Q: The target is the Fur family transcriptional regulator, a peroxide stress response regulator from Bacillota.

Target sequence: MTKTRYSKQRELIYENLKARCDHPTAEIIYTELKKDNPSLSLGTVYRNLNFLADAKMIRKLDVGQTIVHFDADLSAHHHFICNECQQVYDIFYNDEIISNDAQRQTDHRIEKTDLVFSGTCKNCLKN

Starting minibinder: SNREKEALMEILNMIEEDIKEGEEEDLKELFSDIKLVIDLFVRFTGKPDPKLEKAAQNFEDILKKVLSGKASRDELLKKVKNVQKVLKDIYN

This is the structural model for those sequences.
């Protein structure tokens, strides 16, 4: 019974994250799902997000911030963090030139490049 | 914050329930769960706590023994309760 509840809650969390592209925090997911799932706890949300990230079904966006954001989009793309509002945005930058240059500088085989940019987002620039 | 403390305690309570009721395969996941508690604690408070990290290490050591048949689930329960106690003491 406990395992069945956890599987259902994990599915709810995963489906919520898949349906969006705003890179939510655990608390945002929790607040949205709690409305229709009163037994859901924030601890449960953290635990399931951690499980999903460990299983490589989602990405944990630990981009130098205290609060971790999550992304179900596993495609190769990069991120921008606003230093003012802390919102995380996608950057669809083609890193081929940079990655090839780095590959020439090492005997390691580079298999993935994750770029994180930071600054002031367009919304905060309007203020 | 109170919500952050509650989340840590909720994870520890779920670990406790898994020790009591879980299958042996579920116990393997508890390594990741206890590491999550420590990671979240550092993120919420900004720094590690040596007593909490020691309590978590003691939990991991006993978990290894339980999975190899060299310790009991009751011994593991004592360790998670100690992690809970240390966490409560930190927040008081």
């Amino acid at each position: 019974m406990t395992k069945t509840r956890y599987s259902k809650q994990r599915e709810l969390i995963y489906e919520n994250l898949k349906a969006r592209c705003d890179h939510p925090t655990a608390e945002i997911i929790y607040t949205e799902l709690k409305k229709d799932n009163p037994s859901l706890s924030l601890g449960t949300v953290y635990r399931n997000l951690n499980f999903l990230a460990d299983a490589k079904m989602i990405r944990k966006l630990d981009v130098g911030q205290t609060i971790v954001h999550f992304d179900a989009d596993l495609s190769a793309h990069h991120h921008f963090i606003c230093n003012e509002c802390q919102q995380v945005y996608d950057i669809f930058y083609n890193d081929e030139i940079i990655s090839n240059d780095a590959q020439r500088q090492t005997d390691h085989r580079i298999e993935k490049t994750d770029l994180v940019f930071s600054g002031t987002c367009k919304n905060c620039l309007k203020n | 914050s109170n919500r952050e403390k509650e989340a840590l305690m909720e994870i520890l309570n779920m670990i406790e329930e898994d020790i009591k009721e879980g299958e042996e395969e579920d116990l393997k996941e508890l390594f990741s769960d206890i590491k999550l508690v420590i990671d979240l604690f550092v993120r919420f408070t900004g720094k590690p706590d040596p007593k909490l990290e020691k309590a978590a290490q003691n939990f991991e050591d006993i978990l290894k023994k339980v999975l190899s048949g060299k310790a009991s689930r009751d011994e593991l329960l004592k360790k998670v309760k100690n992690v809970q106690k240390v966490l409560k003491d930190i927040y008081n």

A: All structures and binding changes here are computed predictions, not measurements.

Q: What do E21D and R43L do to the binder?

A: They are predicted to diminish binding. Position 21 has no stable target contact either way. R43, on the binder's second helix, forms a salt bridge with the target's D62 and rests against V68, whereas leucine only meets T66. Leaving this site without a polar contact may be the cost.

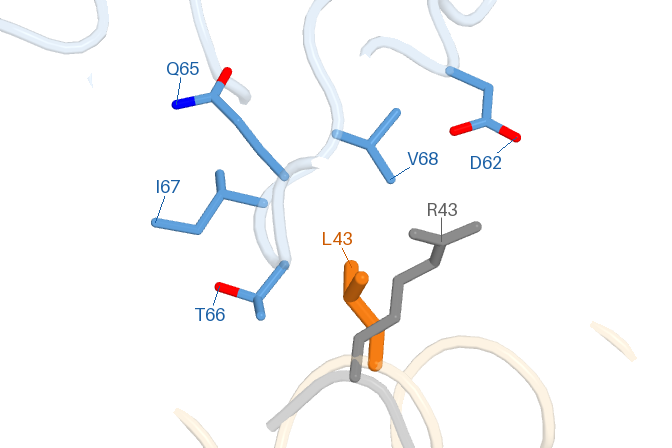
R43L beside target D62, T66 and V68, with the old side chain gray, the new one orange and target residues blue. Only one of the repeated predictions is pictured each time, with dashes for its possible hydrogen bonds; the text counts only contacts that most of the models share.

Q: What about A7G with M14K?

A: The predicted loss is large. On the first helix, A7 fits against the target's L42 and Y46, and M14 lies across G43, T44 and R47. The mutant has no reliable placement, so its contacts are unknown. Glycine may loosen the helix, and lysine would bring positive charge near the target's R47.

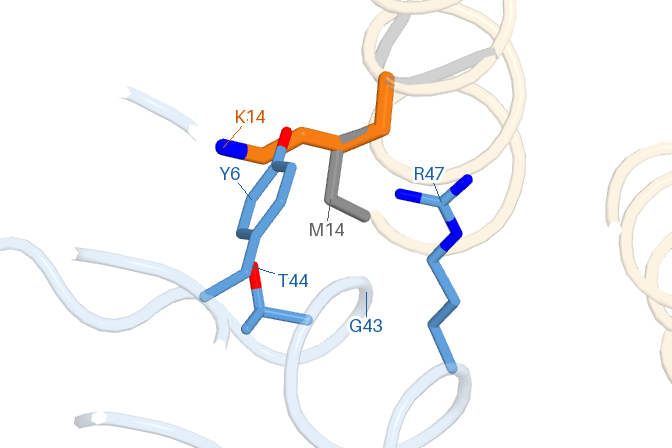
M14K, overlaid on the earlier design's pose, with target G43, T44 and R47.

Q: And R3L with A7F?

A: This mutant ranks far worse. The binder's R3 pairs with the target's E27 and touches L42, near the patch under A7. The model cannot place the mutant with confidence, but phenylalanine could well be too bulky for alanine's spot.

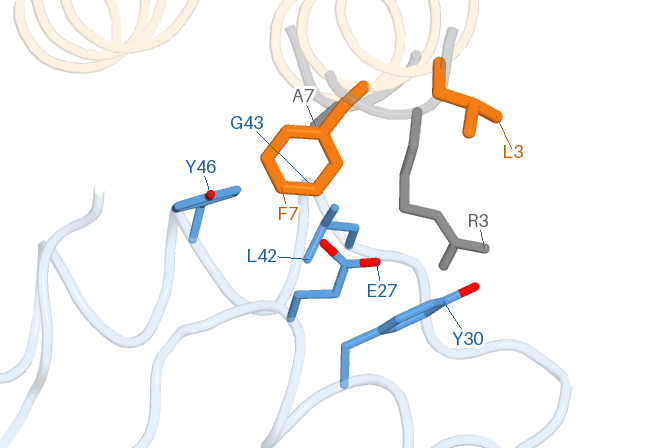
A7F and R3L, overlaid on the earlier design's pose, with target E27, L42 and Y46.

Q: How do D26W and L36Q fare?

A: They underperform badly in silico. Both are on the second helix, where D26 has no lasting target contact and L36 nestles against the target's Y46 and N50. No dependable pose emerges. Polar glutamine may suit that aromatic surface poorly, though the tryptophan could also contribute.

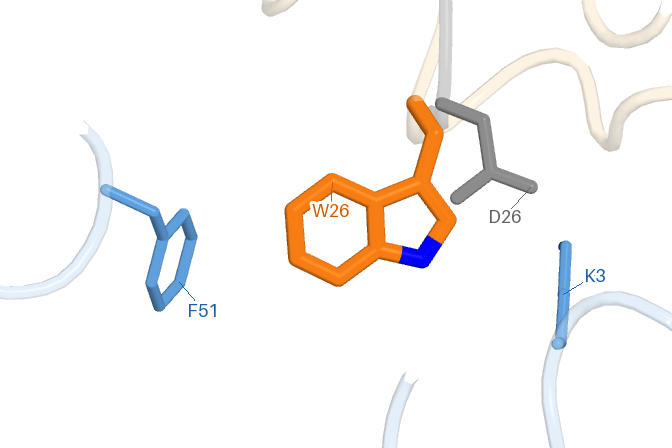
D26W, overlaid on the earlier design's pose, with target K3 and F51.

Q: What happens with E29Q and R43E?

A: They are predicted to boost binding. E29 only grazes the target's F51, while Q29 lies against it and hydrogen-bonds to D54, plausibly because an amide can donate to an acid that would repel glutamate. Binder position 43 gives up the bridge to the target's D62, but now contacts T66 and I67 and hydrogen-bonds to the V68 backbone. The credit cannot be divided, and both mutations enter the best design so far.

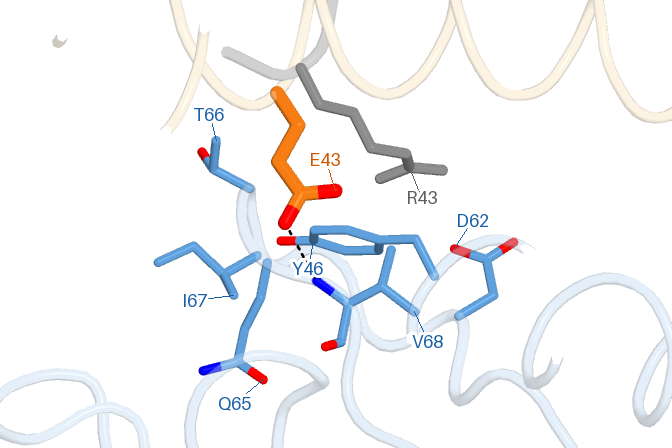
R43E with target D62, T66, I67 and V68.

Q: What comes of adding E17N and L36F?

A: The mutant is predicted to bind much more weakly. E17, on the first helix, loses a faint touch on the target's M1, and F36 meets the same Y46 and N50 as leucine. These contacts do not explain so large a drop, though the rigid ring may fit less well.

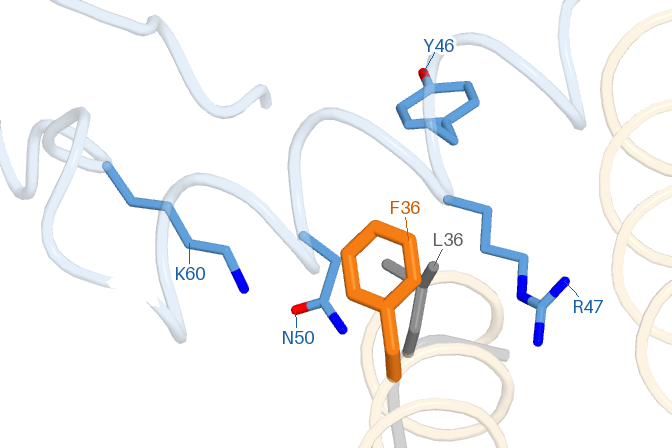
L36F with target Y46 and N50.

Q: And E17I with D33V?

A: The result is a large predicted loss. Position 17 merely brushes the target's R5 instead of M1. D33, on the second helix, has a salt bridge with the target's R47; valine keeps the contact but not the charge pairing, a likely cause. The binder also loses Q29's hydrogen bond to D54 and L36's contact with Y46.

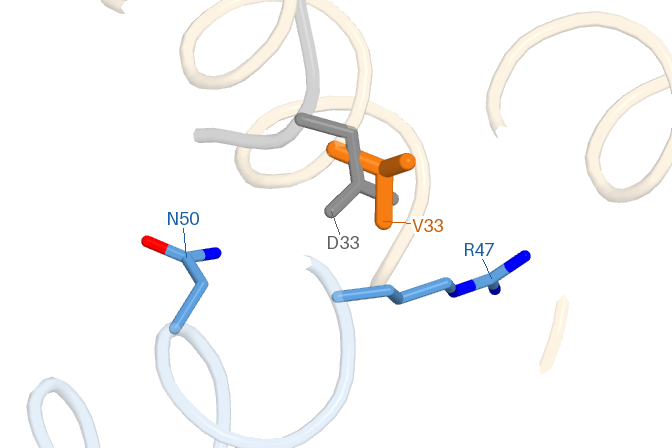
D33V with target R47 and N50.

Q: What do E23D and F44I do?

A: The ranking is essentially unchanged, and neither is kept. Loop residue 23 loses a marginal contact with the target's K3. Isoleucine at 44 no longer reaches the target's Y46 as phenylalanine does, suggesting that this contact is dispensable. Elsewhere, the binder's E10 leaves S41, and its E4 sits near the target's like-charged E27.

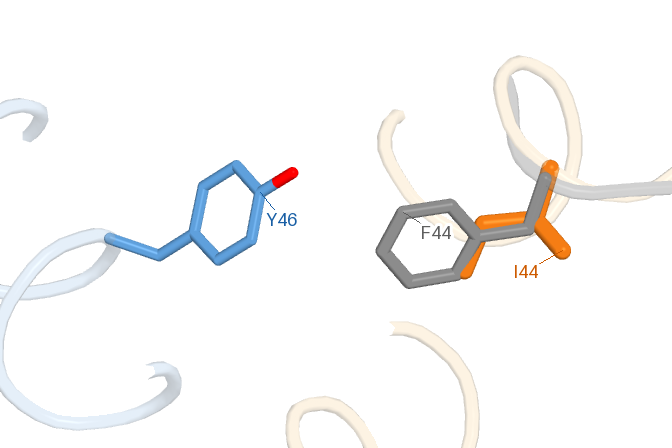
F44I with target Y46.

Q: How about R3W with F44R?

A: They are predicted to diminish binding sharply, and no trustworthy pose remains. Tryptophan may crowd the site where R3 meets the target's E27 and L42, while arginine puts a charge where F44 lies against Y46. Either could be responsible.

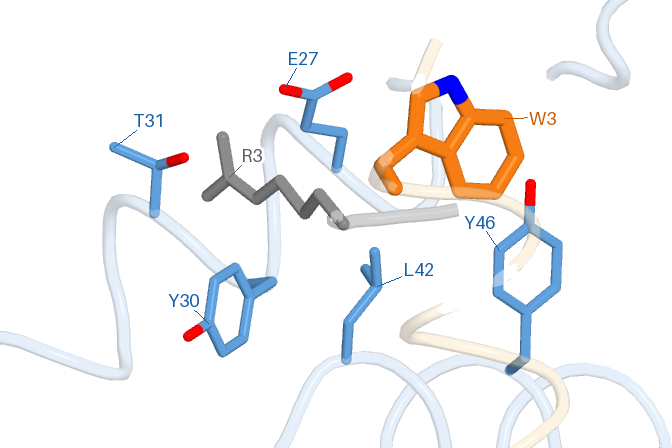
R3W, overlaid on the earlier design's pose, with target E27, L42 and Y46.

Q: What is the effect of A7S and E17F?

A: The mutant ranks worse. Serine keeps alanine's contacts with the target's L42 and Y46, but its hydroxyl may be unwelcome on that largely nonpolar patch. F17 finds no stable partner in place of the target's M1, and the binder's E10 slips off S41.

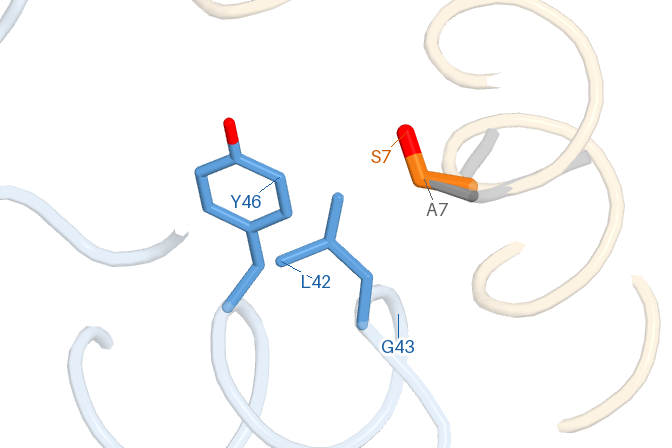
A7S with target L42, G43 and Y46.

Q: And R3M with E23D?

A: This pair outperforms the best design so far in silico and is carried forward. Methionine gives up the bridge to the target's E27 but stays on L42, where a flexible nonpolar chain seems apt. D23 turns a glancing contact with the target's K3 into a salt bridge. It makes no such bridge alongside F44I, so its contribution may depend on context.

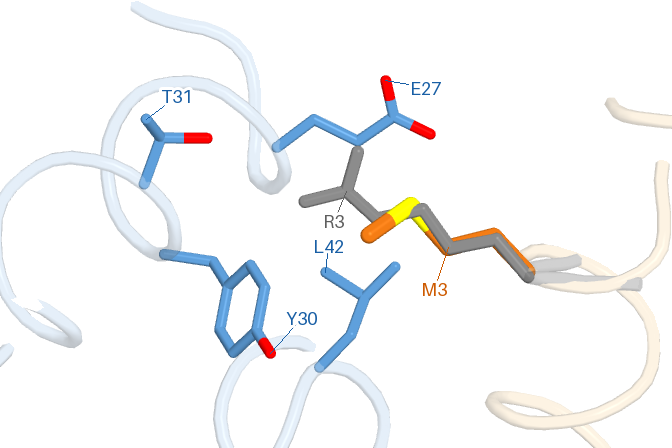
R3M with target E27, Y30 and L42.

Q: What do E10A and E43P do?

A: They bring a steep predicted loss. The binder's E10, on the first helix, hydrogen-bonds to the backbone of the target's G43, whereas alanine only skims S41 and G43. Proline at binder position 43 retains the target's T66 but loses I67 and the V68 backbone bond, and may distort its helix. Either lost bond could matter.

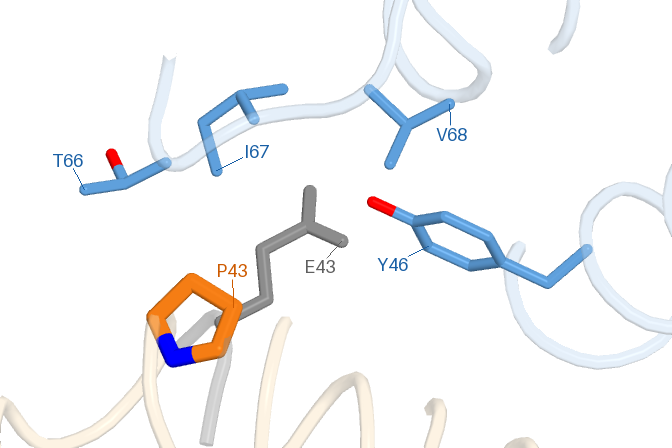
E43P with target T66, I67 and V68.

Q: What about I11L and D33E?

A: Predicted binding stays about level, so neither is adopted. On the first helix, L11 keeps isoleucine's contact with the target's G43 and adds R47. E33 preserves the salt bridge to R47, suggesting that charge matters more than length here. The binder's M3 gains contact with E27, while Q29 leaves F51.

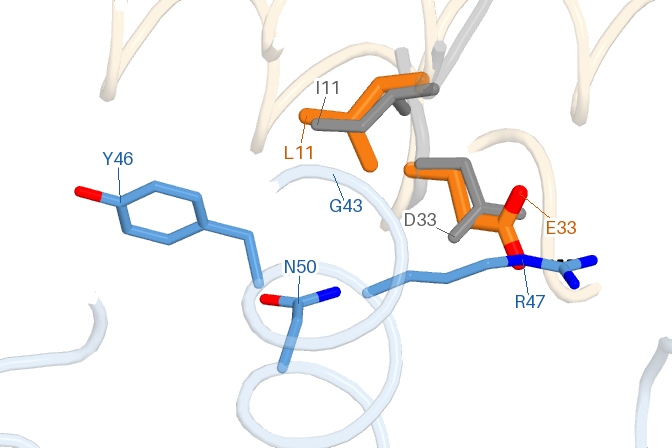
I11L and D33E with target G43 and R47.

Q: And M14I with D33F?

A: The mutant ranks far worse and cannot be placed reliably. Branched isoleucine may not follow methionine's path over the target's G43, T44 and R47, and phenylalanine cannot replace D33's salt bridge to R47.

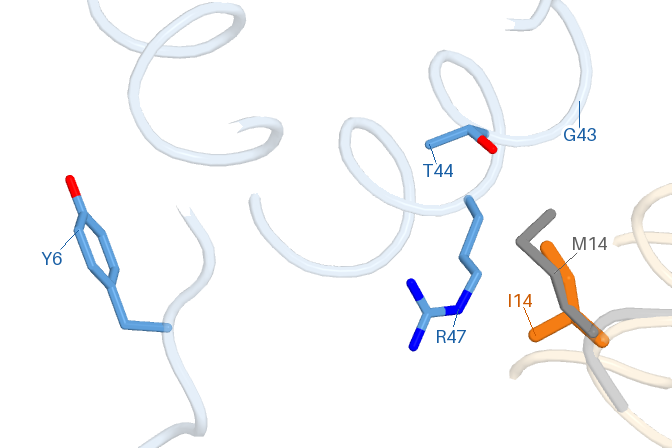
M14I, overlaid on the earlier design's pose, with target G43, T44 and R47.

Q: How do D18N and Q29S fare?

A: The mutant is predicted to bind more weakly. D18, on the first helix, also forms a salt bridge with the target's R47, which neutral asparagine hardly reaches. Serine seems too short to keep Q29's contact with the target's F51. Other contacts shift: the binder's I11 and L36 meet R47 and M3 meets E27, while M14 leaves G43 and D33 lies less closely against R47.

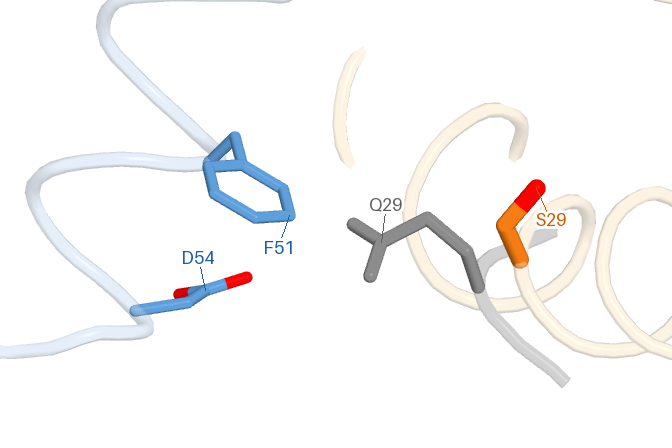
Q29S with target F51 and D54.

Q: What happens with E4R and F31K?

A: They give a predicted gain, and both are kept. E4, on the first helix, sits near the target's negative E27, and arginine turns that likely repulsion into a salt bridge. The binder's M3 also settles against the target's Y30. Position 31 has no stable target contact either way, so E4R is the likelier cause, though it is not tested alone.

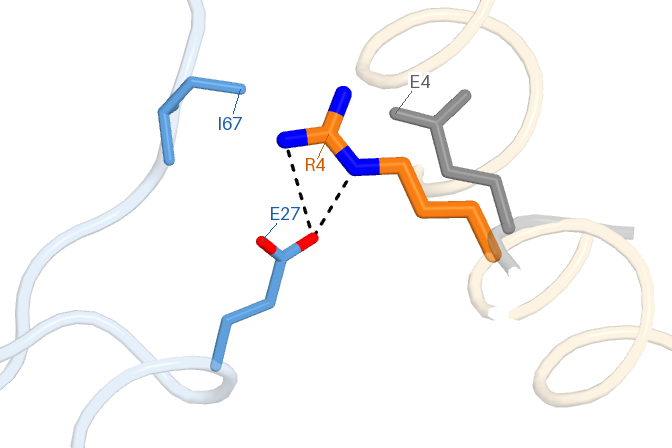
E4R with target E27 and I67.

Q: And E10K with F44W?

A: They underperform severely in silico, with no credible pose. Lysine cannot accept a hydrogen bond from the target's G43 backbone as E10 presumably does, and tryptophan may be too large for F44's place beside the target's Y46.

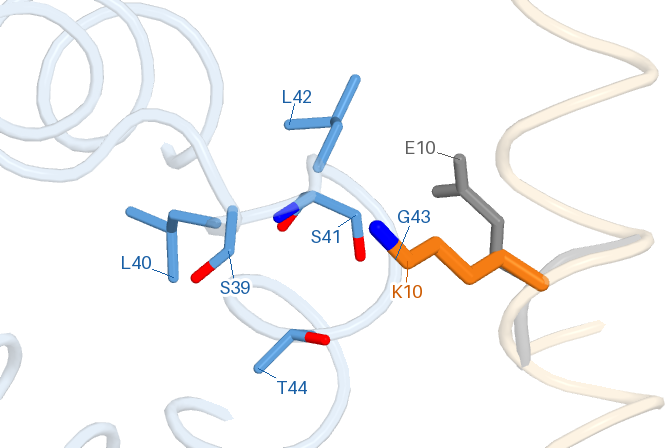
E10K, overlaid on the earlier design's pose, with target S41, G43 and T44.

Q: Which design is best overall?

A: The one carrying R3M, E4R, E23D, E29Q, F31K and R43E. It ranks far better than the start, with a confidently predicted interface.

Final sequence: SNMRKEALMEILNMIEEDIKEGDEEDLKQLKSDIKLVIDLFVEFTGKPDPKLEKAAQNFEDILKKVLSGKASRDELLKKVKNVQKVLKDIYN

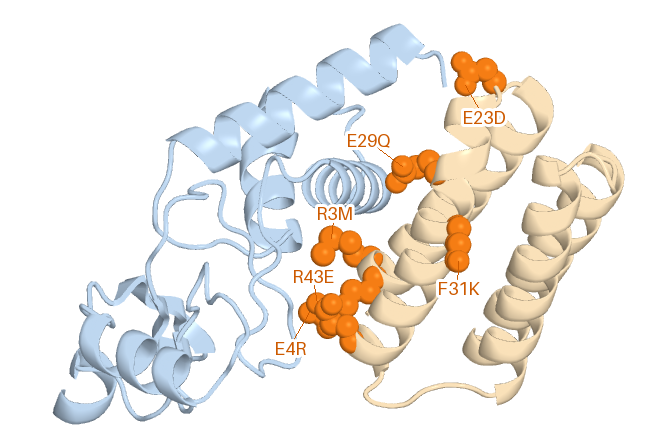
The final complex, with the target pale blue, the binder pale orange and side chains that differ from the start as orange spheres.

Q: What does this target want from a binder?

A: The predictions favor a close, largely nonpolar fit along the target's L42 to N50, although paired mutations leave each position's share uncertain. On the binder, that means small alanine at 7, isoleucine or leucine at 11, flexible methionine at 3 and 14, and leucine at 36. L40 and F44 also cover the target's Y46, though isoleucine appears tolerated at 44.

Around this core, they favor complementary charges: binder acids at 18 and 33 for the target's R47, aspartates at 23 and 26 for K3, and arginine at 4 for E27. Hydrogen bonds complete the interface, with the binder's E10 and E43 reaching the backbone of the target's G43 and V68, Q29 reaching D54, and S32 reaching N50 and D54.

The predictions argue against aromatic bulk at binder positions 3, 7 and 36, arginine or tryptophan at 44, glycine or proline within the helices, and removing the acids that hold the target's R47 or bond to its backbone.